# Substitutions in a nanobody against an ATP-binding protein

The target is an ATP-binding protein, or possibly one domain of it: MATSSHHPRPRLANSPFQPHQEPDVEHFELNDRVSHDSYGVGKVIGVDASGLTVDFSSKTVRITTPFRKMTKI

The starting nanobody, numbered sequentially rather than by an antibody scheme: QVQLVESGGGLVQAGGSLRLSCAASGFIFSLNVAAWYRQAPGKEREWVAAISSDGRRTRYADSVKGRFTISRDNAKNTVYLQMNSLKPEDTAVYYCNVFEEENRGSWRFYWGQGTQVTVSA

Co-folded model of the target and the binder:
Amino acid sequence: MATSSHHPRPRLANSPFQPHQEPDVEHFELNDRVSHDSYGVGKVIGVDASGLTVDFSSKTVRITTPFRKMTKI
Amino acid sequence: QVQLVESGGGLVQAGGSLRLSCAASGFIFSLNVAAWYRQAPGKEREWVAAISSDGRRTRYADSVKGRFTISRDNAKNTVYLQMNSLKPEDTAVYYCNVFEEENRGSWRFYWGQGTQVTVSA
């Protein structure tokens, strides 16, 4: 039986598909050297399921959505 | 010991251009990421541009994109910032910065003393 029709399902299948499942922390690993459009050059010092912790010289910043404003350098 | 010495600052009219240089001396340059930061009176220091060690990758803050160009000459241990179409809001002390990695899990930042850029309306 398919799921009930009154549910927001449609589509399912990926039923518990939620925004912010892992993809926002792509391609960055511990010890990566990075450049952030707001904070400058830094070093990744922590990685977990929800984001990164980065040392940017004068401060350490928690980055939860680093996809377009940060790159490896 | 690494030393970074900025030069090229000065007073310029809005719409003008300046070219900043940062000469590095000491032990290590060609393997490091270099950057420019600036600090206006009463504001926090902000990042302006960065360039990879081989010069092939560059990044810019939105406020300067299209107007400023960072470059480097590793044979001369020098980083440049070409600043065009200058605006009064670009007035700041500009600092050269080098990110050095010594070994696994060990890194440090070096800073110059800064060079003043003043853009008059």
């Amino acid at each position: 039986m398919a799921t009930s029709s009154h549910h927001p399902r449609p589509r399912l299948a990926n039923s518990p598909f939620q925004p912010h499942q892992e993809p926002d922390v792509e391609h960055f690993e511990l010890n990566d050297r990075v450049s952030h459009d707001s904070y400058g050059v830094g070093k990744v010092i922590g990685v977990d399921a929800s984001g990164l912790t980065v040392d940017f010289s004068s401060k350490t910043v928690r980055i939860t959505t680093p996809f377009r404003k940060m790159t490896k350098i | 010991q690494v030393q970074l010495v900025e030069s090229g600052g000065g007073l310029v009219q809005a719409g003008g251009s300046l070219r900043l240089s940062c000469a590095a001396s000491g032990f290590i340059f060609s393997l490091n990421v270099a950057a420019w930061y600036r600090q206006a009176p009463g504001k926090e220091r902000e990042w302006v541009a960065a360039i990879s060690s081989d010069g092939r990758r560059t990044r810019y803050a939105d406020s300067v994109k299209g107007r400023f160009t960072i470059s480097r000459d590793n044979a001369k241990n020098t980083v440049y910032l070409q600043m065009n179409s200058l605006k009064p809001e670009d007035t700041a002390v500009y600092y050269c910065n080098v990110f050095e990695e010594e070994n696994r899990g060990s890194w440090r930042f070096y800073w110059g003393q800064g060079t003043q850029v003043t853009v008059s309306a």

All structures and outcomes here are computed predictions about the interface, not measurements.

1. The first candidate carries I51→L in CDR2 and F99→Y in CDR3, and its predicted binding falls far short of the template's, which at this point is the starting design. The binder's I51 only grazes target I73, while F99 rests against target R33, V41, G42 and K43. Tyrosine's added hydroxyl may be hard to bury there, but no reliable model of the new complex is available to show it.

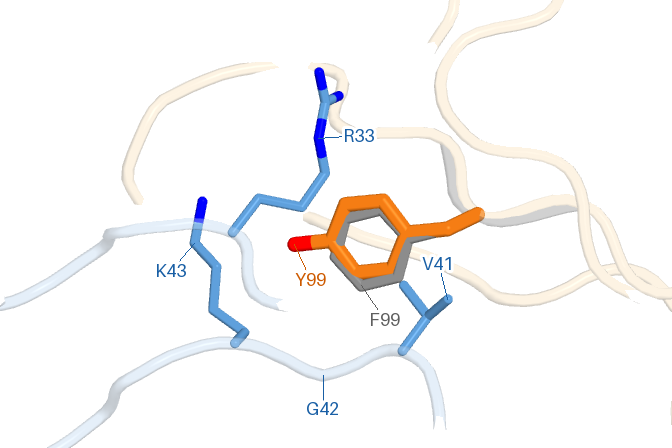
F99→Y overlaid on the template's pose near target R33, V41, G42 and K43, with the old side chain gray, the new one orange and target residues blue. The close-ups each come from a single predicted structure, whose polar contacts are dashed; a bond that most other predictions lack is treated as absent in the text.

2. With W107→F and F109→W in CDR3, the modelled hold on the target is looser than the template's. W107 lies against target K43 and I45 and hydrogen-bonds to D55, whereas phenylalanine, smaller and without a side-chain donor, keeps only K43. W109 adds target V41 to the existing G42, F56 and S57 contacts, which apparently does not make up for the loss.

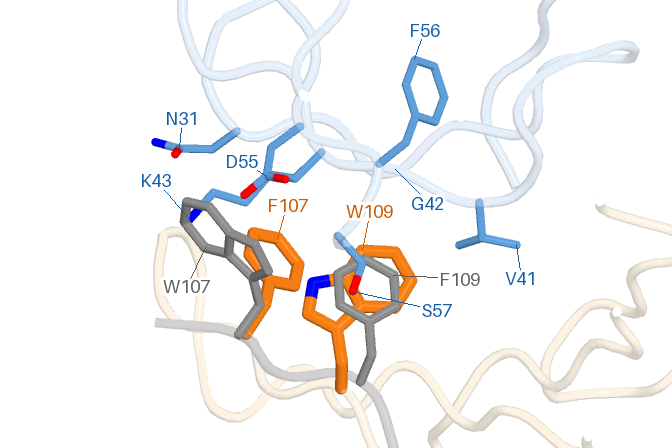
W107→F and F109→W among target V41, G42, K43, D55, F56 and S57.

3. Between the template and a candidate with R57→D, R59→K and E101→L, the better predicted binder is the template, by far. In CDR2, R57 hydrogen-bonds to target T71 and the K72 backbone, and R59 forms a salt bridge with target D37. In CDR3, E101 pairs with target R33 and K43. The candidate cannot be placed reliably, plausibly because aspartate cannot donate arginine's hydrogen bonds and leucine has no charge to offer.

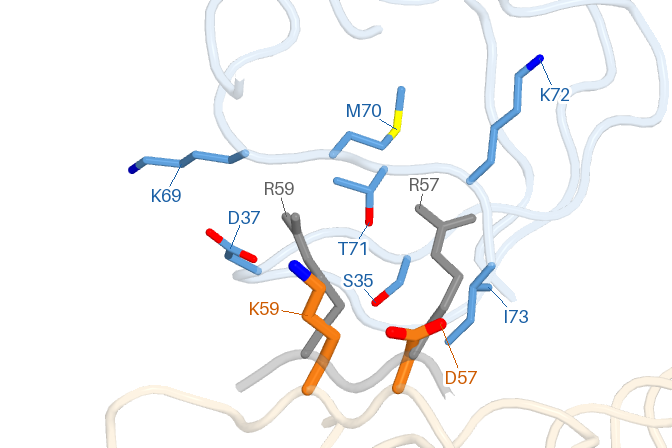
R57→D and R59→K beside target D37, T71 and K72.

4. The combination V33→Q, R57→F and R59→H is flagged for a large predicted loss of affinity. The binder's V33, in CDR1, nestles against target R33, V41 and I73. Glutamine brings a polar group to this largely nonpolar spot, while the other substitutions remove the arginines that engage target T71 and D37. No dependable pose emerges, and any of the three could be responsible.

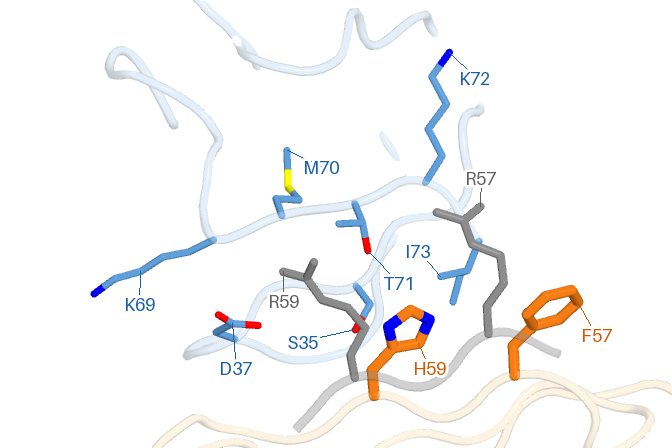
R57→F and R59→H beside target S35, D37, T71 and K72.

5. Built from the template with L31→Y, I51→L and F99→Y, this candidate is expected to be much the weaker binder. It repeats candidate 1 and also enlarges a CDR1 residue that just brushes target R33. The placement is again uncertain, so tyrosine at 31 does not rescue the other substitutions.

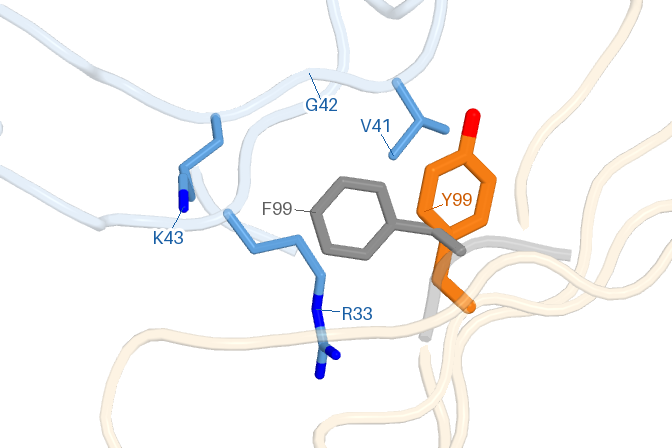
F99→Y with target R33, V41, G42 and K43.

6. A candidate with V33→L and R59→K greatly underperforms the template in predicted binding. Both substitutions are conservative, yet no convincing complex results. Leucine may fit poorly against target V41 and I73, or lysine may fail to reproduce the way arginine meets target D37 and T71. Keeping a residue's chemical class does not ensure keeping its fit.

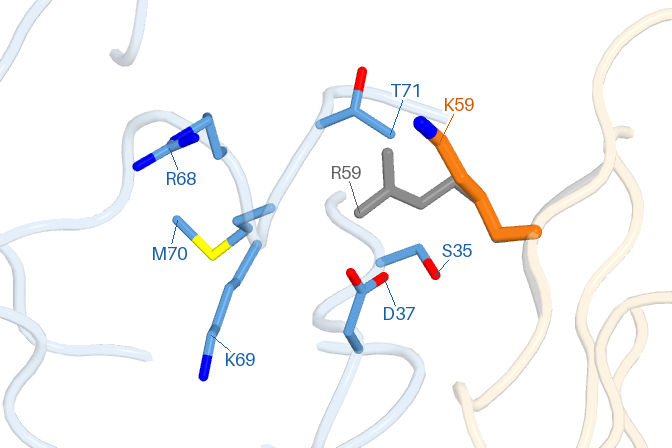
R59→K overlaid on the template's pose, near target S35, D37 and T71.

7. Judged against the template, V33→K, A50→T and R57→E give a far looser computed grip. The binder's A50, in CDR2, lightly touches target S35, V41 and I73, and threonine would need more room. Lysine puts a charge into valine's nonpolar seat, and glutamate removes the donors facing target T71 and K72. Without a trustworthy pose, these remain possible causes.

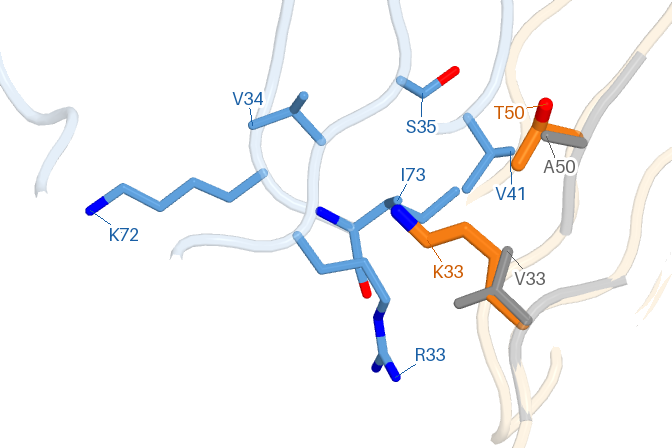
V33→K and A50→T overlaid on the template's pose, near target R33, S35, V41 and I73.

8. Offered the template or a candidate with L31→G, V33→A and S52→R, the prediction strongly prefers the template. The CDR1 substitutions trim side chains near target R33, while arginine replaces a small CDR2 serine at the edge of target I73. Lost packing or new crowding could explain the result, though the candidate's contacts are unresolved.

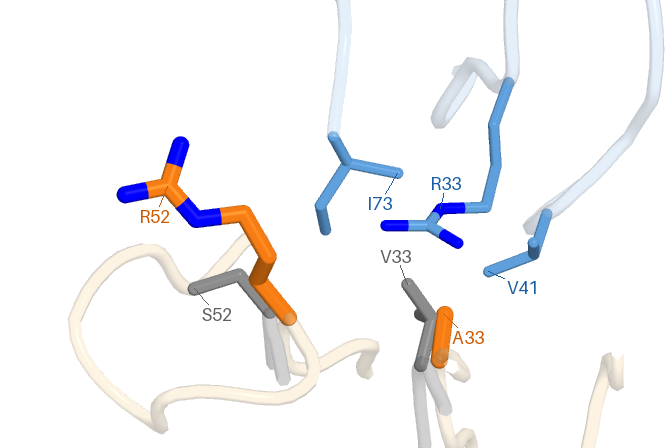
V33→A and S52→R with target R33, V41 and I73.

9. For S52→Y with F109→L, the forecast is a steep drop in affinity. Tyrosine adds bulk beside target I73, and leucine replaces a ring lying on target G42, F56 and S57. The model finds no clear binding position. As in candidate 8, a large residue at 52 is a suspect, but it is not tested alone.

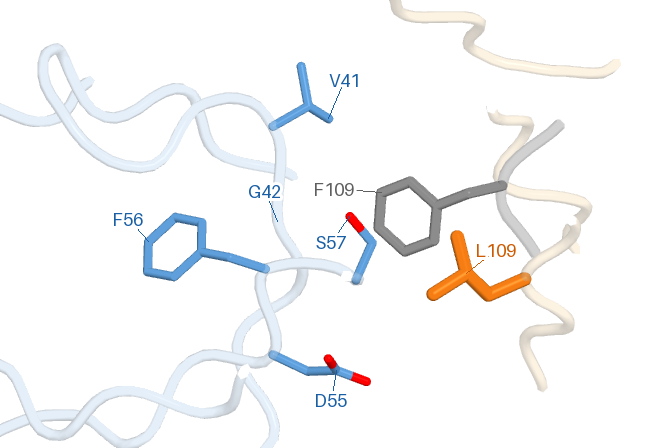
F109→L near target G42, F56 and S57.

10. Adding R59→H, E101→D and F109→G to the template makes a weaker predicted binder. H59 trades its predecessor's salt bridge for hydrogen bonds to target S35 and D37, and binder S52 settles against target I73. However, the shorter D101 pairs with target K43 but not R33, and G109 makes no lasting contact. Binder F99 also slips off target R33 and K43, and W107 off target I45, so the CDR3 losses seem to outweigh the CDR2 gains.

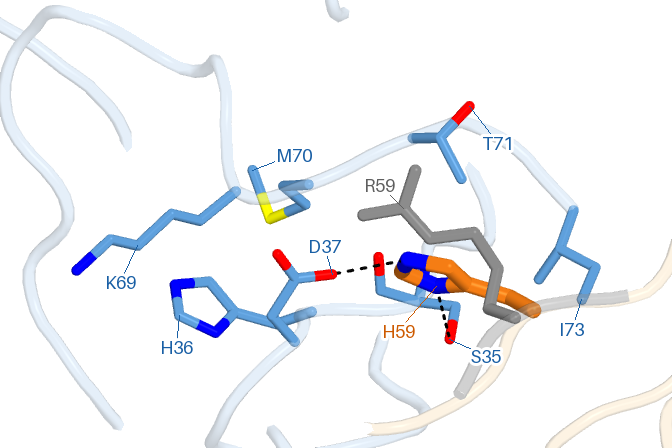
R59→H with target S35, H36, D37 and T71.

11. A candidate with S53→P in CDR2 and R104→P in CDR3 outperforms the template in modelled binding. Neither original residue touches the target consistently, whereas P53 leans on target R33 and P104 skims target N31. Proline also restricts the backbone and may hold these loops in a suitable shape, although the share of each substitution is unknown. This candidate becomes the template.

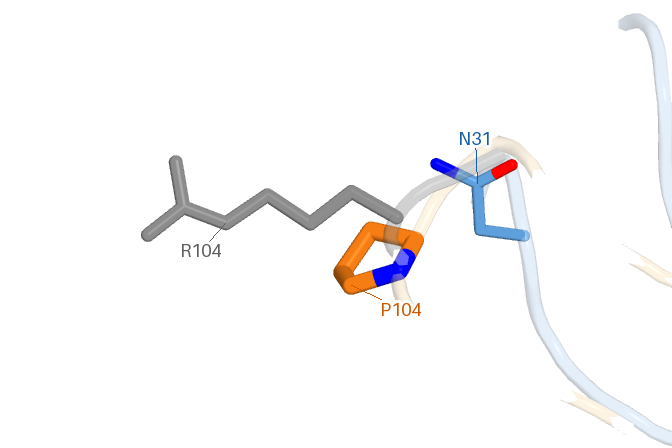
R104→P beside target N31.

12. With V33→M and P53→D, the predicted hold is much looser than the new template's. M33 reaches target G42 but leaves I73, while D53 forms a salt bridge with target R33, which binder N32 now engages too. Elsewhere, hydrogen bonds disappear between binder Y37 and the target V41 backbone, binder R57 and target T71, and binder W111 and target S57. Such scattered losses suggest that the nanobody shifts to accommodate the new side chains.

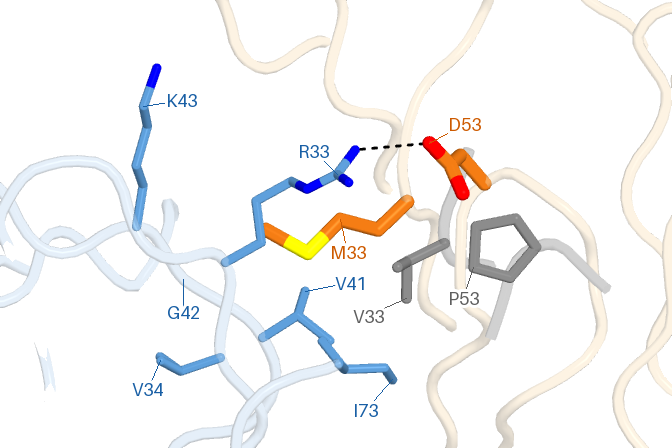
V33→M and P53→D near target R33, V41, G42 and I73.

13. Of the template and a candidate with E101→G, G105→Q and F109→I, the template is by far the better computed binder. The binder's G105 has no stable contact to lose. Glycine at 101, though, cannot pair with target R33 and K43, and isoleucine lacks the flat ring now covering target G42, D55, F56 and S57. Either could matter, but the new complex is too uncertain to tell.

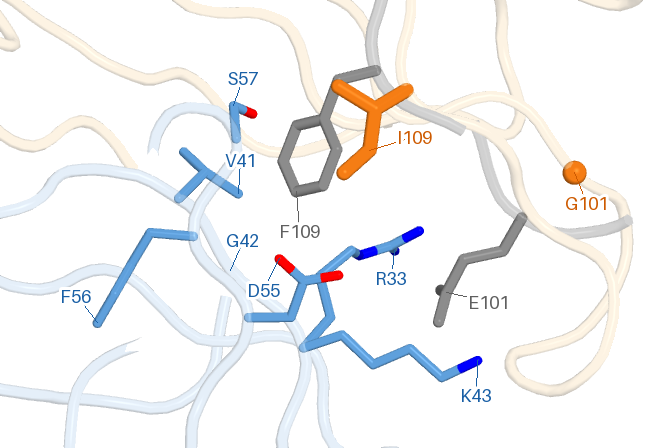
E101→G and F109→I with target R33, G42, K43, D55, F56 and S57.

14. The pair A50→P and R57→L draws a warning of a large predicted affinity loss. P50 presses on target V41 and I73, and L57 meets I73 but gives up the hydrogen bonds to target T71 and K72. Binder W47 and R59 gain hydrogen bonds to the target backbone at D37 and S35, respectively, while F109 loses target G42 and D55. The new contacts appear a poor exchange, and proline may also strain the backbone here.

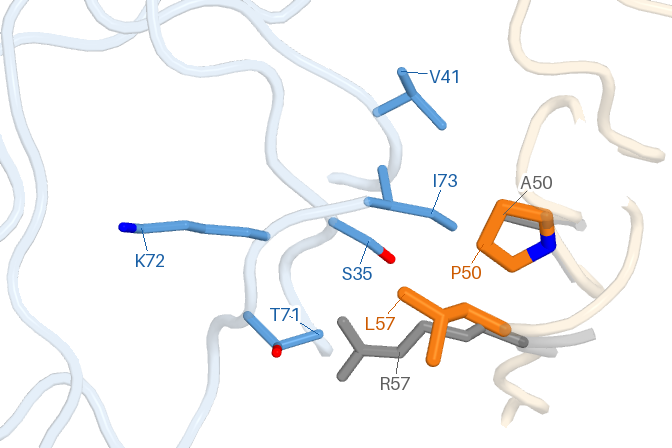
A50→P and R57→L near target V41, T71, K72 and I73.

15. Made from the template by L31→D and P53→Q, this candidate is expected to bind about equally well. D31 gains a salt bridge with target R33, while Q53 loses proline's contact with that residue. Binder R59 picks up target S35, and F109 lets go of target G42 and D55. The gains and losses may cancel, and the template stays.

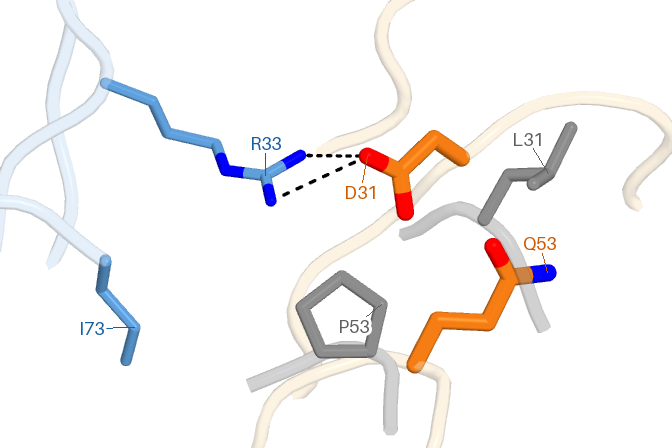
L31→D and P53→Q with target R33 and I73.

16. With V33→N and W107→N, predicted binding lags far behind the template's. Polar amides replace the valine against target V41 and I73 and the broad ring over target K43 and I45. Loss of nonpolar packing is a reasonable explanation, though there is no credible pose to check it against.

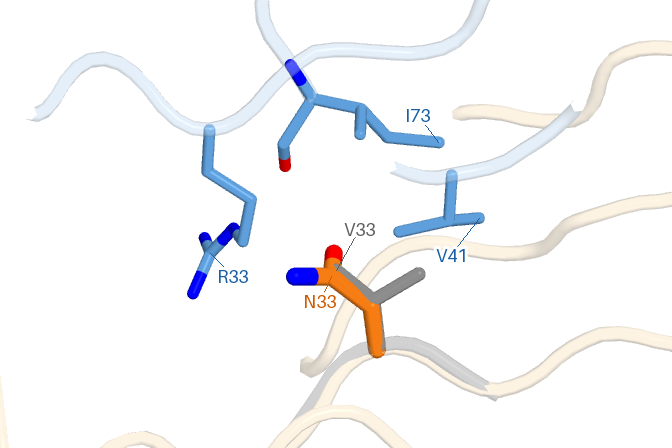
V33→N overlaid on the template's pose, near target R33, V41 and I73.

17. Relative to the template, S52→G, P104→A and F109→I greatly loosen the modelled grip. The first two positions only skirt target I73 and N31, but their replacements could make the loops more flexible. Isoleucine again removes the ring beside target F56 and S57. The candidate has no well-defined placement, so contacts cannot settle the cause.

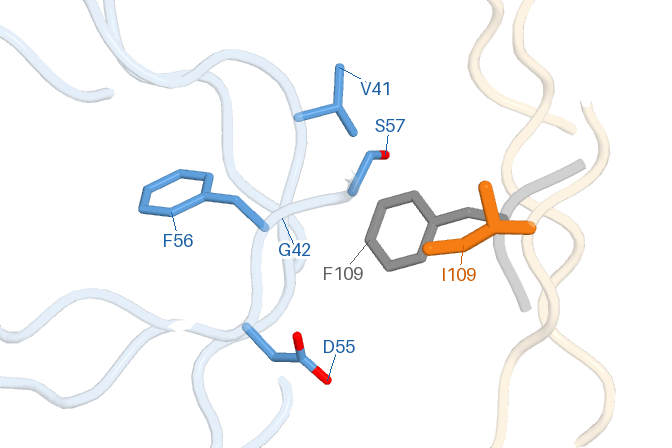
F109→I near target G42, D55, F56 and S57.

18. Between the template and a candidate with F99→L, G105→T and W107→Y, the better predicted binder is the candidate. L99 keeps target R33 and V41 while releasing K43, and T105 grazes target N31. Y107 preserves the packing on target K43 and I45 and the hydrogen bond to D55, and now rests against D55 as well. Binder S52 gains packing on target I73, and F109 on target V41. Tyrosine's hydroxyl plausibly supplies what phenylalanine lacks in candidate 2, but no single substitution can be credited, and all three are kept.

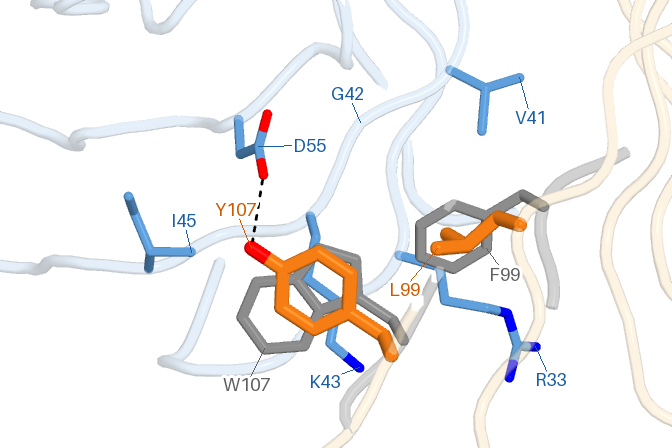
F99→L and W107→Y among target R33, V41, K43, I45 and D55.

Candidate 18 is the best design overall, carrying S53→P, F99→L, R104→P, G105→T and W107→Y. It is predicted to bind far better than the starting nanobody, with moderate confidence in the modelled interface.

Its sequence is: QVQLVESGGGLVQAGGSLRLSCAASGFIFSLNVAAWYRQAPGKEREWVAAISPDGRRTRYADSVKGRFTISRDNAKNTVYLQMNSLKPEDTAVYYCNVLEEENPTSYRFYWGQGTQVTVSA

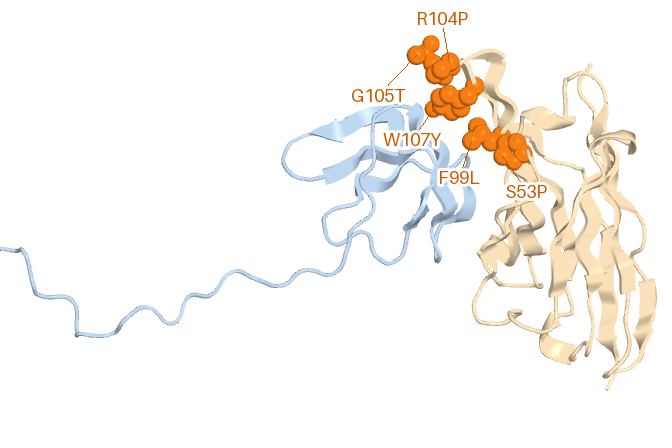
The whole final complex, with the target pale blue, the binder pale orange and side chains that differ from the start as orange spheres.

Against this target, the predictions favor a closely fitting nonpolar center around target V41, with valine at binder position 33 and leucine accepted at 99. Every candidate that replaces V33 fares much worse, although always with other substitutions present. Framework residues, never varied here, also take part: binder Y37 hydrogen-bonds to the target V41 backbone, W47 covers target D37 and G40, and W111 hydrogen-bonds to target S57.

Around that center, they favor long, charged side chains with matching partners: binder R57 for target T71 and K72, R59 for target D37, and E101 for target R33 and K43. Position 107 does best with an aromatic ring that can donate a hydrogen bond to target D55, and 109 with phenylalanine over target G42, F56 and S57. Prolines at 53 and 104 are favored as a pair, and in the final model P53 rests on target R33 while the P104 backbone hydrogen-bonds to target K43.

The predictions argue against combinations that put bulk at binder position 52, replace A50, strip the charges at 57, 59 or 101, or remove the rings at 107 or 109. They also favor preserving the existing network over adding a contact at its expense, since even a new salt bridge brings no predicted gain in the candidates that lose contacts elsewhere.